How does a protein grip a helical surface where many side chains are too small to offer much of a handhold? That is the problem posed by this site on a bacterial YCII-related domain-containing protein. Alanines and prolines lie among a few larger hydrophobic residues and polar ones such as lysine and glutamine, and any polar group that a partner buries must be compensated for the water it loses.

The target sequence is: MLYIIYQEDRDEGAAEIRKQIKPAHLAYLASFESKLVLGGALLAEDGVKRTGSVLILNMGSLAEAEAFSRDEPFRKAGLFKSVKISHMRRGQWNPAAAPATAEGN

The binder is a nanobody (VHH), which starts as: QVQLQESGGGLVQAGGSLRLSCAASGYPISRLIVAWYRQAPGKEREFVAAISRVGVGVYADSVKGRFTISRDNAKNTVYLQMNSLKPEDTAVYYCAAYDLRREGSLLYWGQGTQVTVSS

The predicted pose of the binder on its target:
Amino acid sequence: MLYIIYQEDRDEGAAEIRKQIKPAHLAYLASFESKLVLGGALLAEDGVKRTGSVLILNMGSLAEAEAFSRDEPFRKAGLFKSVKISHMRRGQWNPAAAPATAEGN
Amino acid sequence: QVQLQESGGGLVQAGGSLRLSCAASGYPISRLIVAWYRQAPGKEREFVAAISRVGVGVYADSVKGRFTISRDNAKNTVYLQMNSLKPEDTAVYYCAAYDLRREGSLLYWGQGTQVTVSS
């Protein structure tokens, strides 16, 4: 079943937390590669400043998605001021519409 | 609290290999995400590699294909196998542990081990 995790960064100190914790975050996500459908950054209008993140995961239940989120290193470090987890269904699917840039990959 | 001690550094010619060790005490390393960082003179400390609790490794682009991170939970130790070493790899190498048991996770650092790659 698919779950979306929508996360907004805290107002202050987010960049330092991201820099410090990013390696742990990447290692954590790599251990869920078979379940991670999409991971991406939320960006400000300048297309550079990170304001949060979105994950789409193939999990067996809401409880599993919640457990993943509670143990995720950015969340453990207090990066996010809000985290929302919703059950979802894939409707339209067109990854070829994404930009061929490093930011689209 | 977890204490980390690096070893295995030294002087090596370009193209050579070294294996660094990060021995943990005071807590099971099996419960920690562990990373290697390095700092060259006059530069900021930079990420090298990290390993998840289940043994999945991630790498900086500059070391992919040359370095391999691994863990041996029975010895409470994480390793960094460094192959095809270049002079640019010269740095003090630090291991760090991320404690995920509580909010506001802390990095615990080792003291570092020097790696010098001669041309």

Residues are numbered sequentially along each chain, without an antibody numbering scheme. All structures and changes in binding here come from computation, not experiment. Each mutant of the binder is compared with the baseline, the best design up to that point.

S52→Y, in CDR2, scores far below the starting design. The serine rests against target A27, whereas the tyrosine mutant cannot be placed on the target with confidence. A large, rigid ring probably does not fit so close to the helix, though there are no reliable new contacts to confirm it.

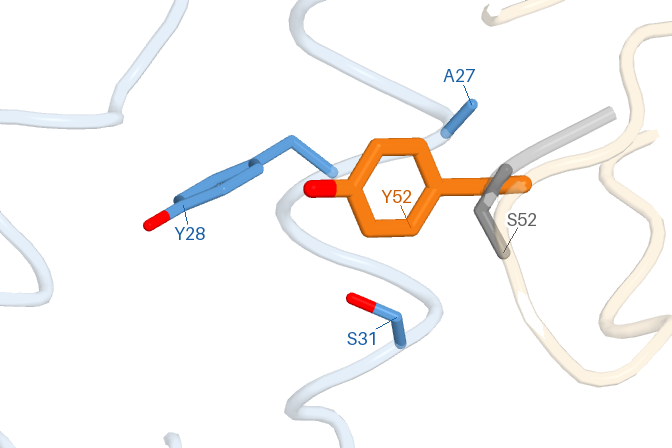
S52→Y near target A27, Y28 and S31, with the old side chain in gray, the new one in orange and target residues in blue. These views use one predicted model apiece and draw its polar contacts as dashes; the text follows the consensus of the predictions, so the two can differ.

With S105→L, in CDR3, computed binding goes up. The serine only grazes target K76 and A77, while leucine packs against target I21 and A77. The likely gain is burial of nonpolar surface that a short, polar side chain cannot cover. This mutant becomes the baseline.

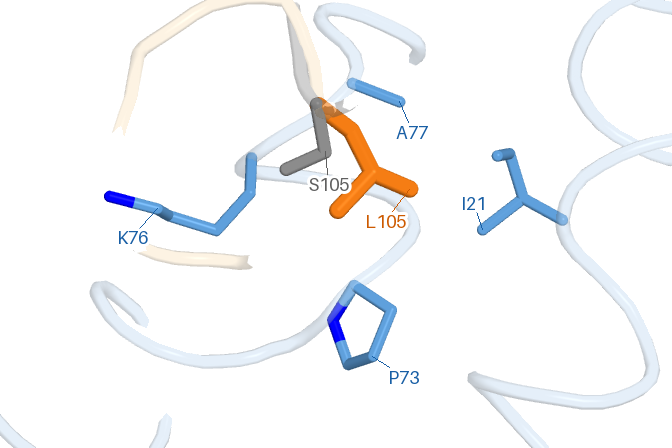
S105→L among target I21, P73, K76 and A77.

The CDR2 mutant V56→W ranks lower than the baseline. Valine and tryptophan both lie against target A30 and S31, so the indole finds no new partner. Its bulk may simply be harder to accommodate beside these small residues, and valine stays.

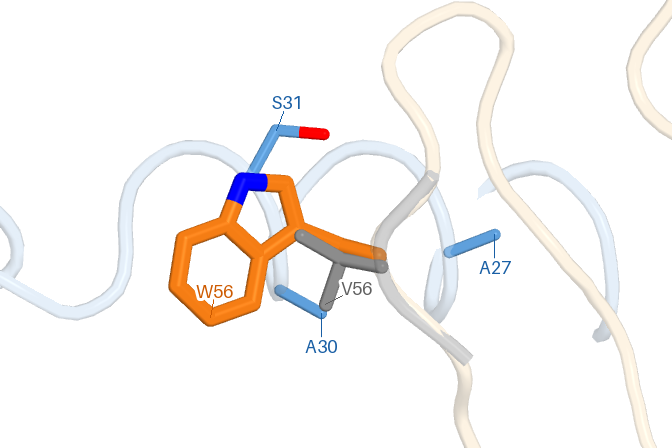
V56→W beside target A27, A30 and S31.

L107→N, in CDR3, makes the modelled interaction much weaker. Leucine packs against target Q20, but asparagine makes only glancing contact with Q20 and I21. Glutamine has a polar tip on a hydrocarbon stem, and leucine plausibly covers that stem better than a small amide can.

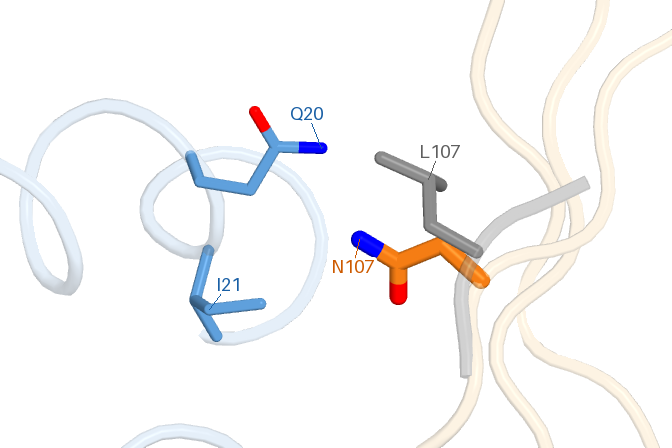
L107→N with target Q20 and I21.

In CDR1, I33→V scores below the baseline. Both side chains touch target A24, so the partner is unchanged. Valine is one carbon smaller, and since alanine has no flexible side chain to close a gap, the fit is probably looser.

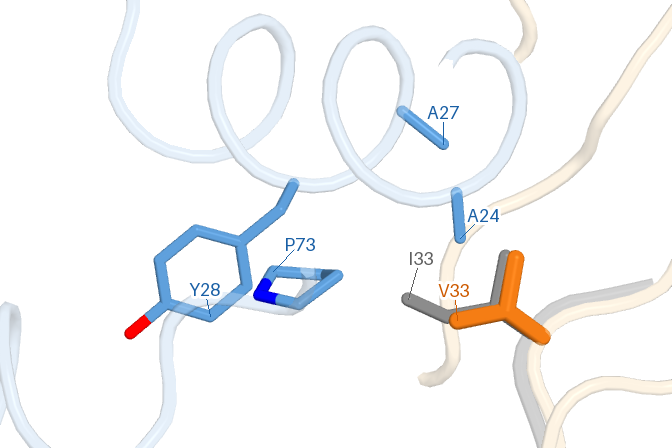
I33→V facing target A24, A27, Y28 and P73.

S52→N, in CDR2, ranks higher. Asparagine preserves the serine's packing against target A27 and adds hydrogen bonds to the A27 backbone and to target S31. Binder V56 gives up its contact with S31, but the new bonds appear to outweigh that loss. N52 joins L105 in the baseline.

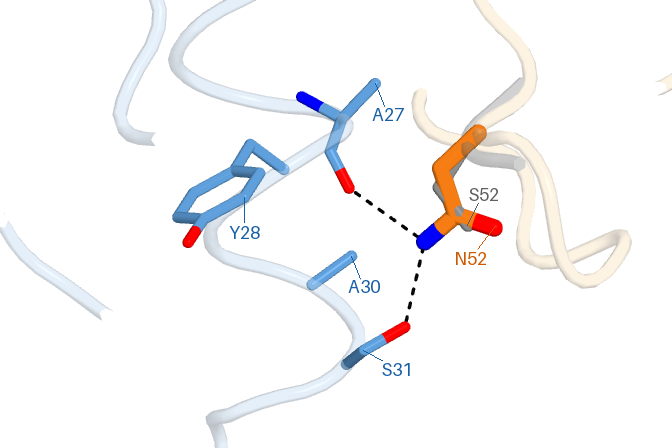
S52→N alongside target A27, Y28, A30 and S31.

With A50→L, also in CDR2, computed binding goes down sharply. The alanine methyl sits against target P23, and the leucine mutant has no dependable bound arrangement. A proline ring is tied to its backbone and cannot swing aside, so the extra carbons may hold the two proteins apart.

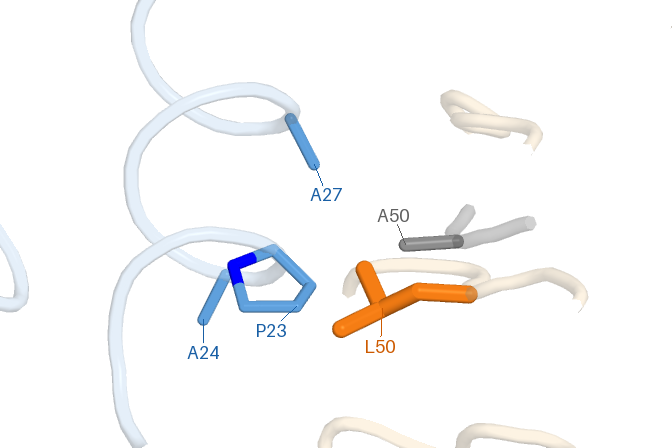
A50→L near target P23, A24 and A27.

The mutation V58→Q, in CDR2, leaves the modelled interaction much weaker. Valine covers target L26 and A27, whereas glutamine contacts L26 and A30. Losing A27 and bringing an amide onto a nonpolar patch, with no hydrogen bond to repay its desolvation, could both contribute.

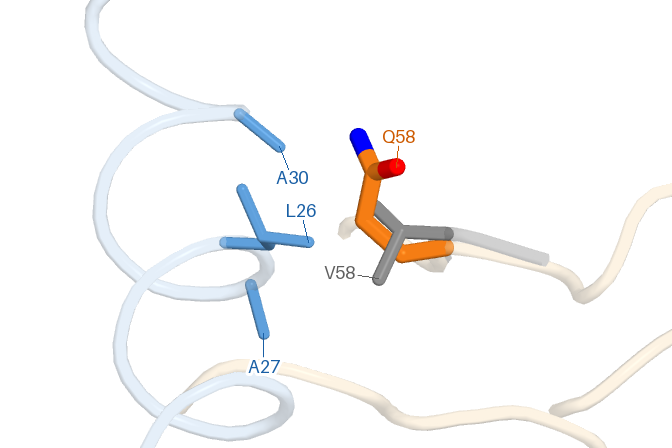
V58→Q with target L26, A27 and A30.

A50→K ranks far lower than the baseline. As with leucine, the alanine's contact with target P23 gives way to a complex that cannot be modelled reliably. Burying a charge may add to the cost, but the similar result for two chemically different residues points to size as the shared problem.

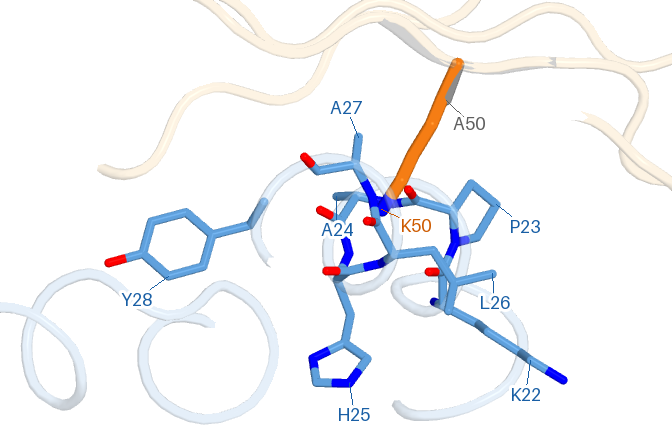
A50→K laid onto the baseline's pose, with target residues K22 through Y28.

R102→G, in CDR3, scores above the baseline. This position hydrogen-bonds to target K76 through its backbone both before and after, so the contacts do not explain the gain. Glycine may let the loop settle more comfortably, or removing a positive charge near the lysine may help. G102 is carried forward with N52 and L105.

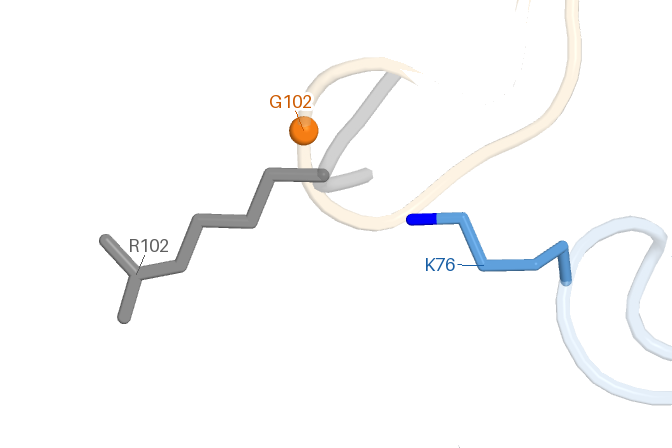
R102→G next to target K76.

After L107→Q, computed binding goes down steeply. Leucine's packing against target Q20 dwindles to a marginal touch. Glutamine is longer than asparagine yet also does poorly here, which suggests that extra reach cannot replace leucine's branched, nonpolar surface.

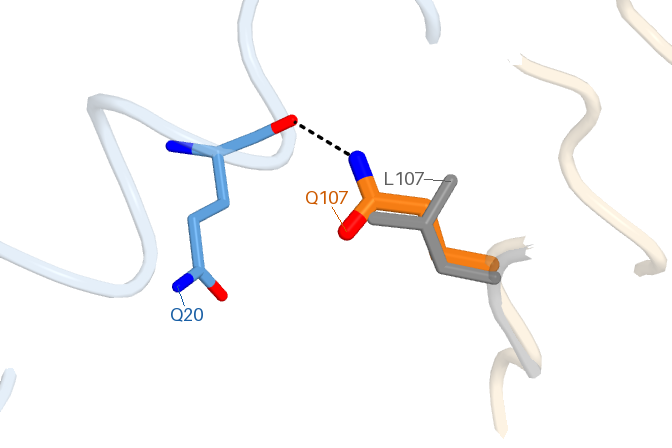
L107→Q beside target Q20.

The CDR3 mutant Y98→N scores far below the baseline. Tyrosine hydrogen-bonds to the backbone of target Q20 while lying against I21 and A24. Asparagine retains only the A24 contact. The ring seems to do double duty, supplying packing surface and holding the hydroxyl at a distance that a short amide cannot span.

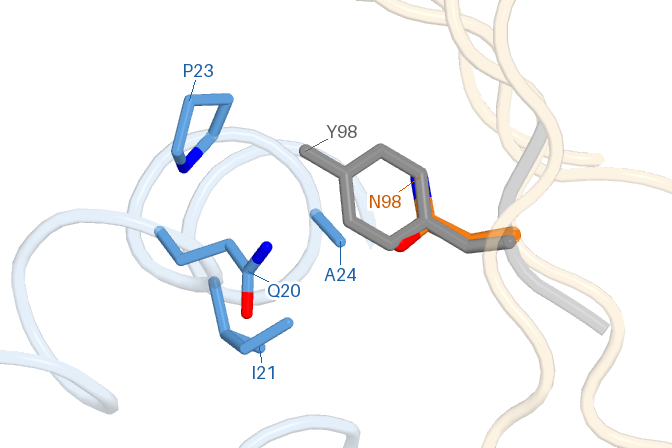
Y98→N among target Q20, I21, P23 and A24.

S30→G, in CDR1, leaves computed binding essentially unchanged. Neither residue makes a lasting contact with the target, which probably explains why removing the side chain matters so little. The baseline keeps its serine.

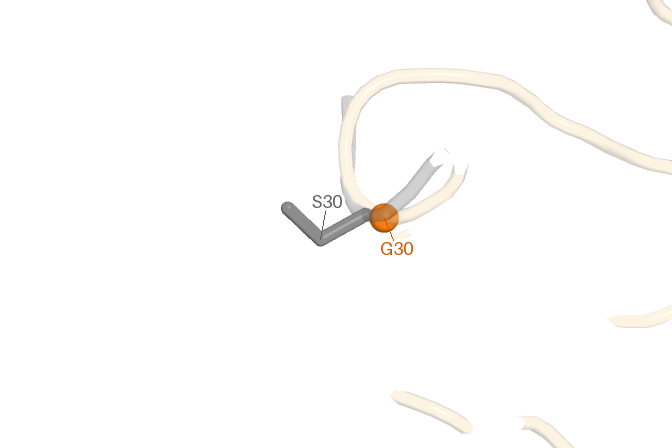
S30→G, with no target residue close enough to be drawn.

With I33→M, the modelled interaction gets much weaker. Isoleucine touches target A24, and methionine extends to A27 and Y28 as well, so a tally of partners would mislead. The flexible chain may pay to adopt a single conformation, or it may crowd the helix. Together with the valine mutant, this suggests a space closely matched to isoleucine.

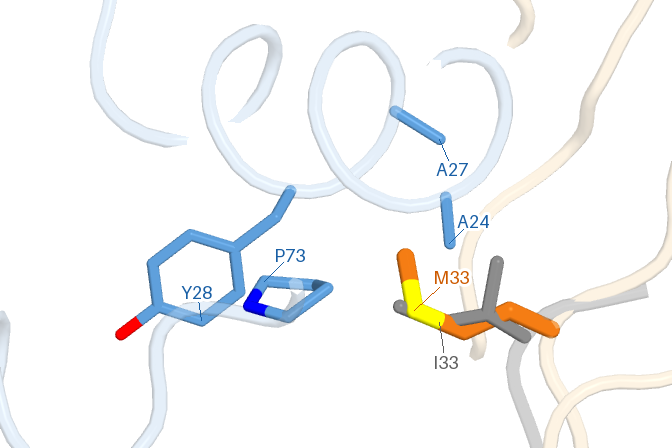
I33→M facing target A24, A27, Y28 and P73.

N52→R ranks lower. Arginine lies along target A27, Y28 and S31 and still hydrogen-bonds to S31, while neighbouring binder R53 gains packing against S31 and a bond to its backbone. However, the asparagine's bond to the A27 backbone is gone. That well-placed bond may be worth more than broader contact from a long, mobile side chain, and N52 remains.

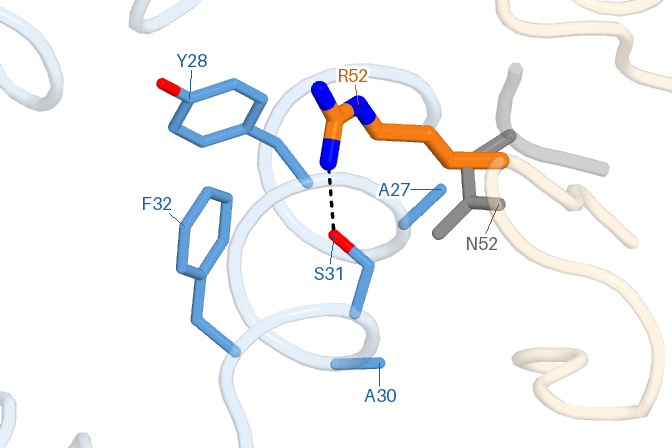
N52→R with target A27, Y28, A30, S31 and F32.

The mutant L107→H scores far below the baseline. Histidine packs against target Q20 as leucine does and even hydrogen-bonds to it, but binder Y98 loses its contact with target I21. The flat, polar ring may disturb nearby packing by more than the new bond repays. As with the amides, the position appears to prefer an aliphatic side chain.

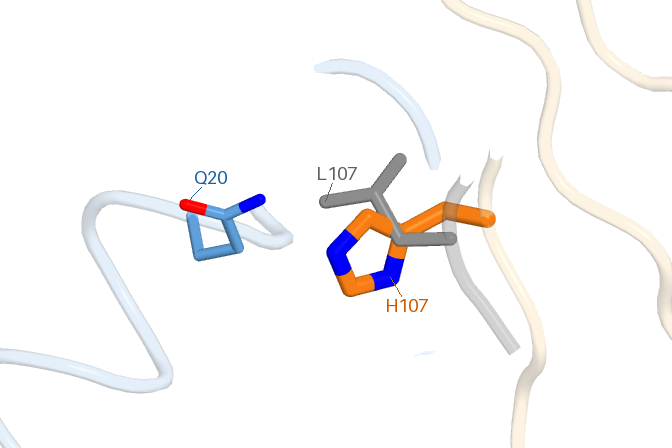
L107→H next to target Q20.

A35→M, in CDR1, sends computed binding far down. Alanine just brushes target P23, whereas methionine presses against target A24. Elsewhere, binder Y37 loses both its hydrogen bond to the target Q20 backbone and its packing against P23, and binder L100 parts from target P73. Methionine probably acts as a wedge, making its own contact at the expense of others.

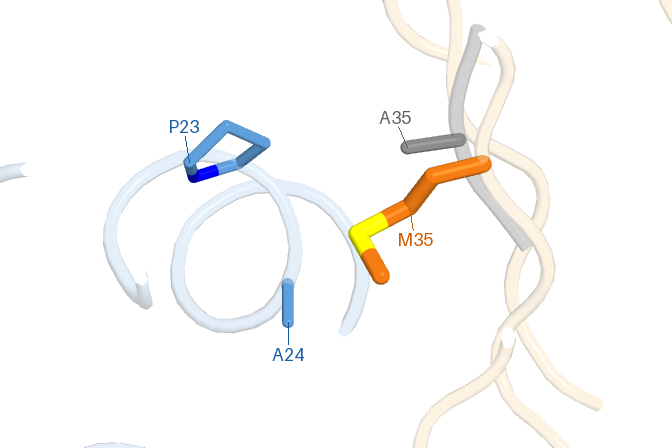
A35→M near target P23 and A24.

E103→Q, in CDR3, ranks about level with the baseline. Glutamate and glutamine alike scarcely reach target K76, so the negative charge seems to contribute little despite the nearby lysine. The mutation is not carried forward.

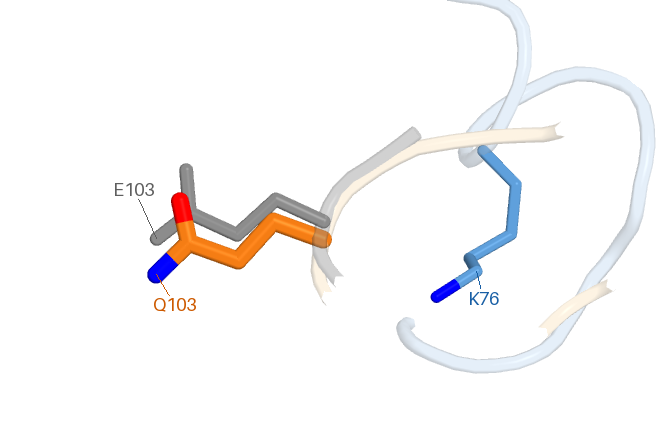
E103→Q beside target K76.

The best design of the series combines S52→N, R102→G and S105→L. It ranks far higher than the starting nanobody, and its interface is predicted with confidence.

Its sequence is: QVQLQESGGGLVQAGGSLRLSCAASGYPISRLIVAWYRQAPGKEREFVAAINRVGVGVYADSVKGRFTISRDNAKNTVYLQMNSLKPEDTAVYYCAAYDLRGEGLLLYWGQGTQVTVSS

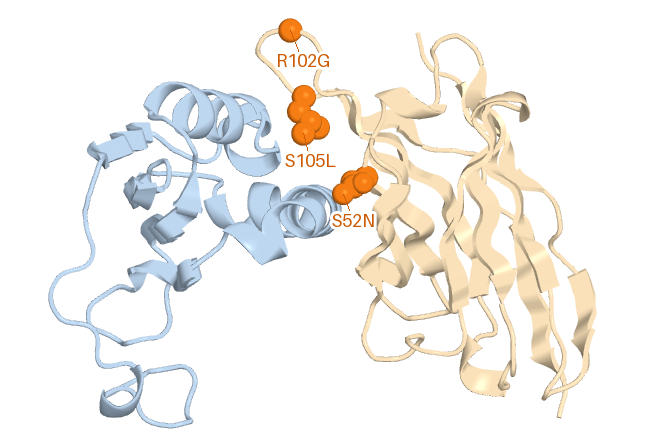
The whole final complex, with the target in pale blue, the binder in pale orange and the side chains that differ from the start as orange spheres.

Against this target, the predictions favor a closely fitted, largely nonpolar surface with well-placed hydrogen bonds. Binder I33 covers target A24, V58 covers target L26 and A27, and L107 lies against target Q20. Binder Y98 supplies both an aromatic surface and a bond to the target Q20 backbone. At binder position 52, a compact amide is preferred, bonding to target S31 and the A27 backbone. In CDR3, leucine at 105 bridges target I21, P73, K76 and A77, while the backbones of binder L100 and G102 engage target K76. Further modelled support comes from positions left unmutated: binder Y37 and F47 rest against target P23, and binder E44 and R53 form salt bridges with target K19 and D71, respectively.

The predictions also favor keeping binder positions 35 and 50 as small as alanine where they face target P23. They disfavor bulky aromatics at binder positions 52 and 56, arginine at 52, polar replacements at 58 and 107, a short side chain at 98, and either shortening or lengthening I33. Binder positions 30 and 103 appear indifferent to the mutations tried. On this surface, an added contact seems to help only when the side chain making it fits the space available.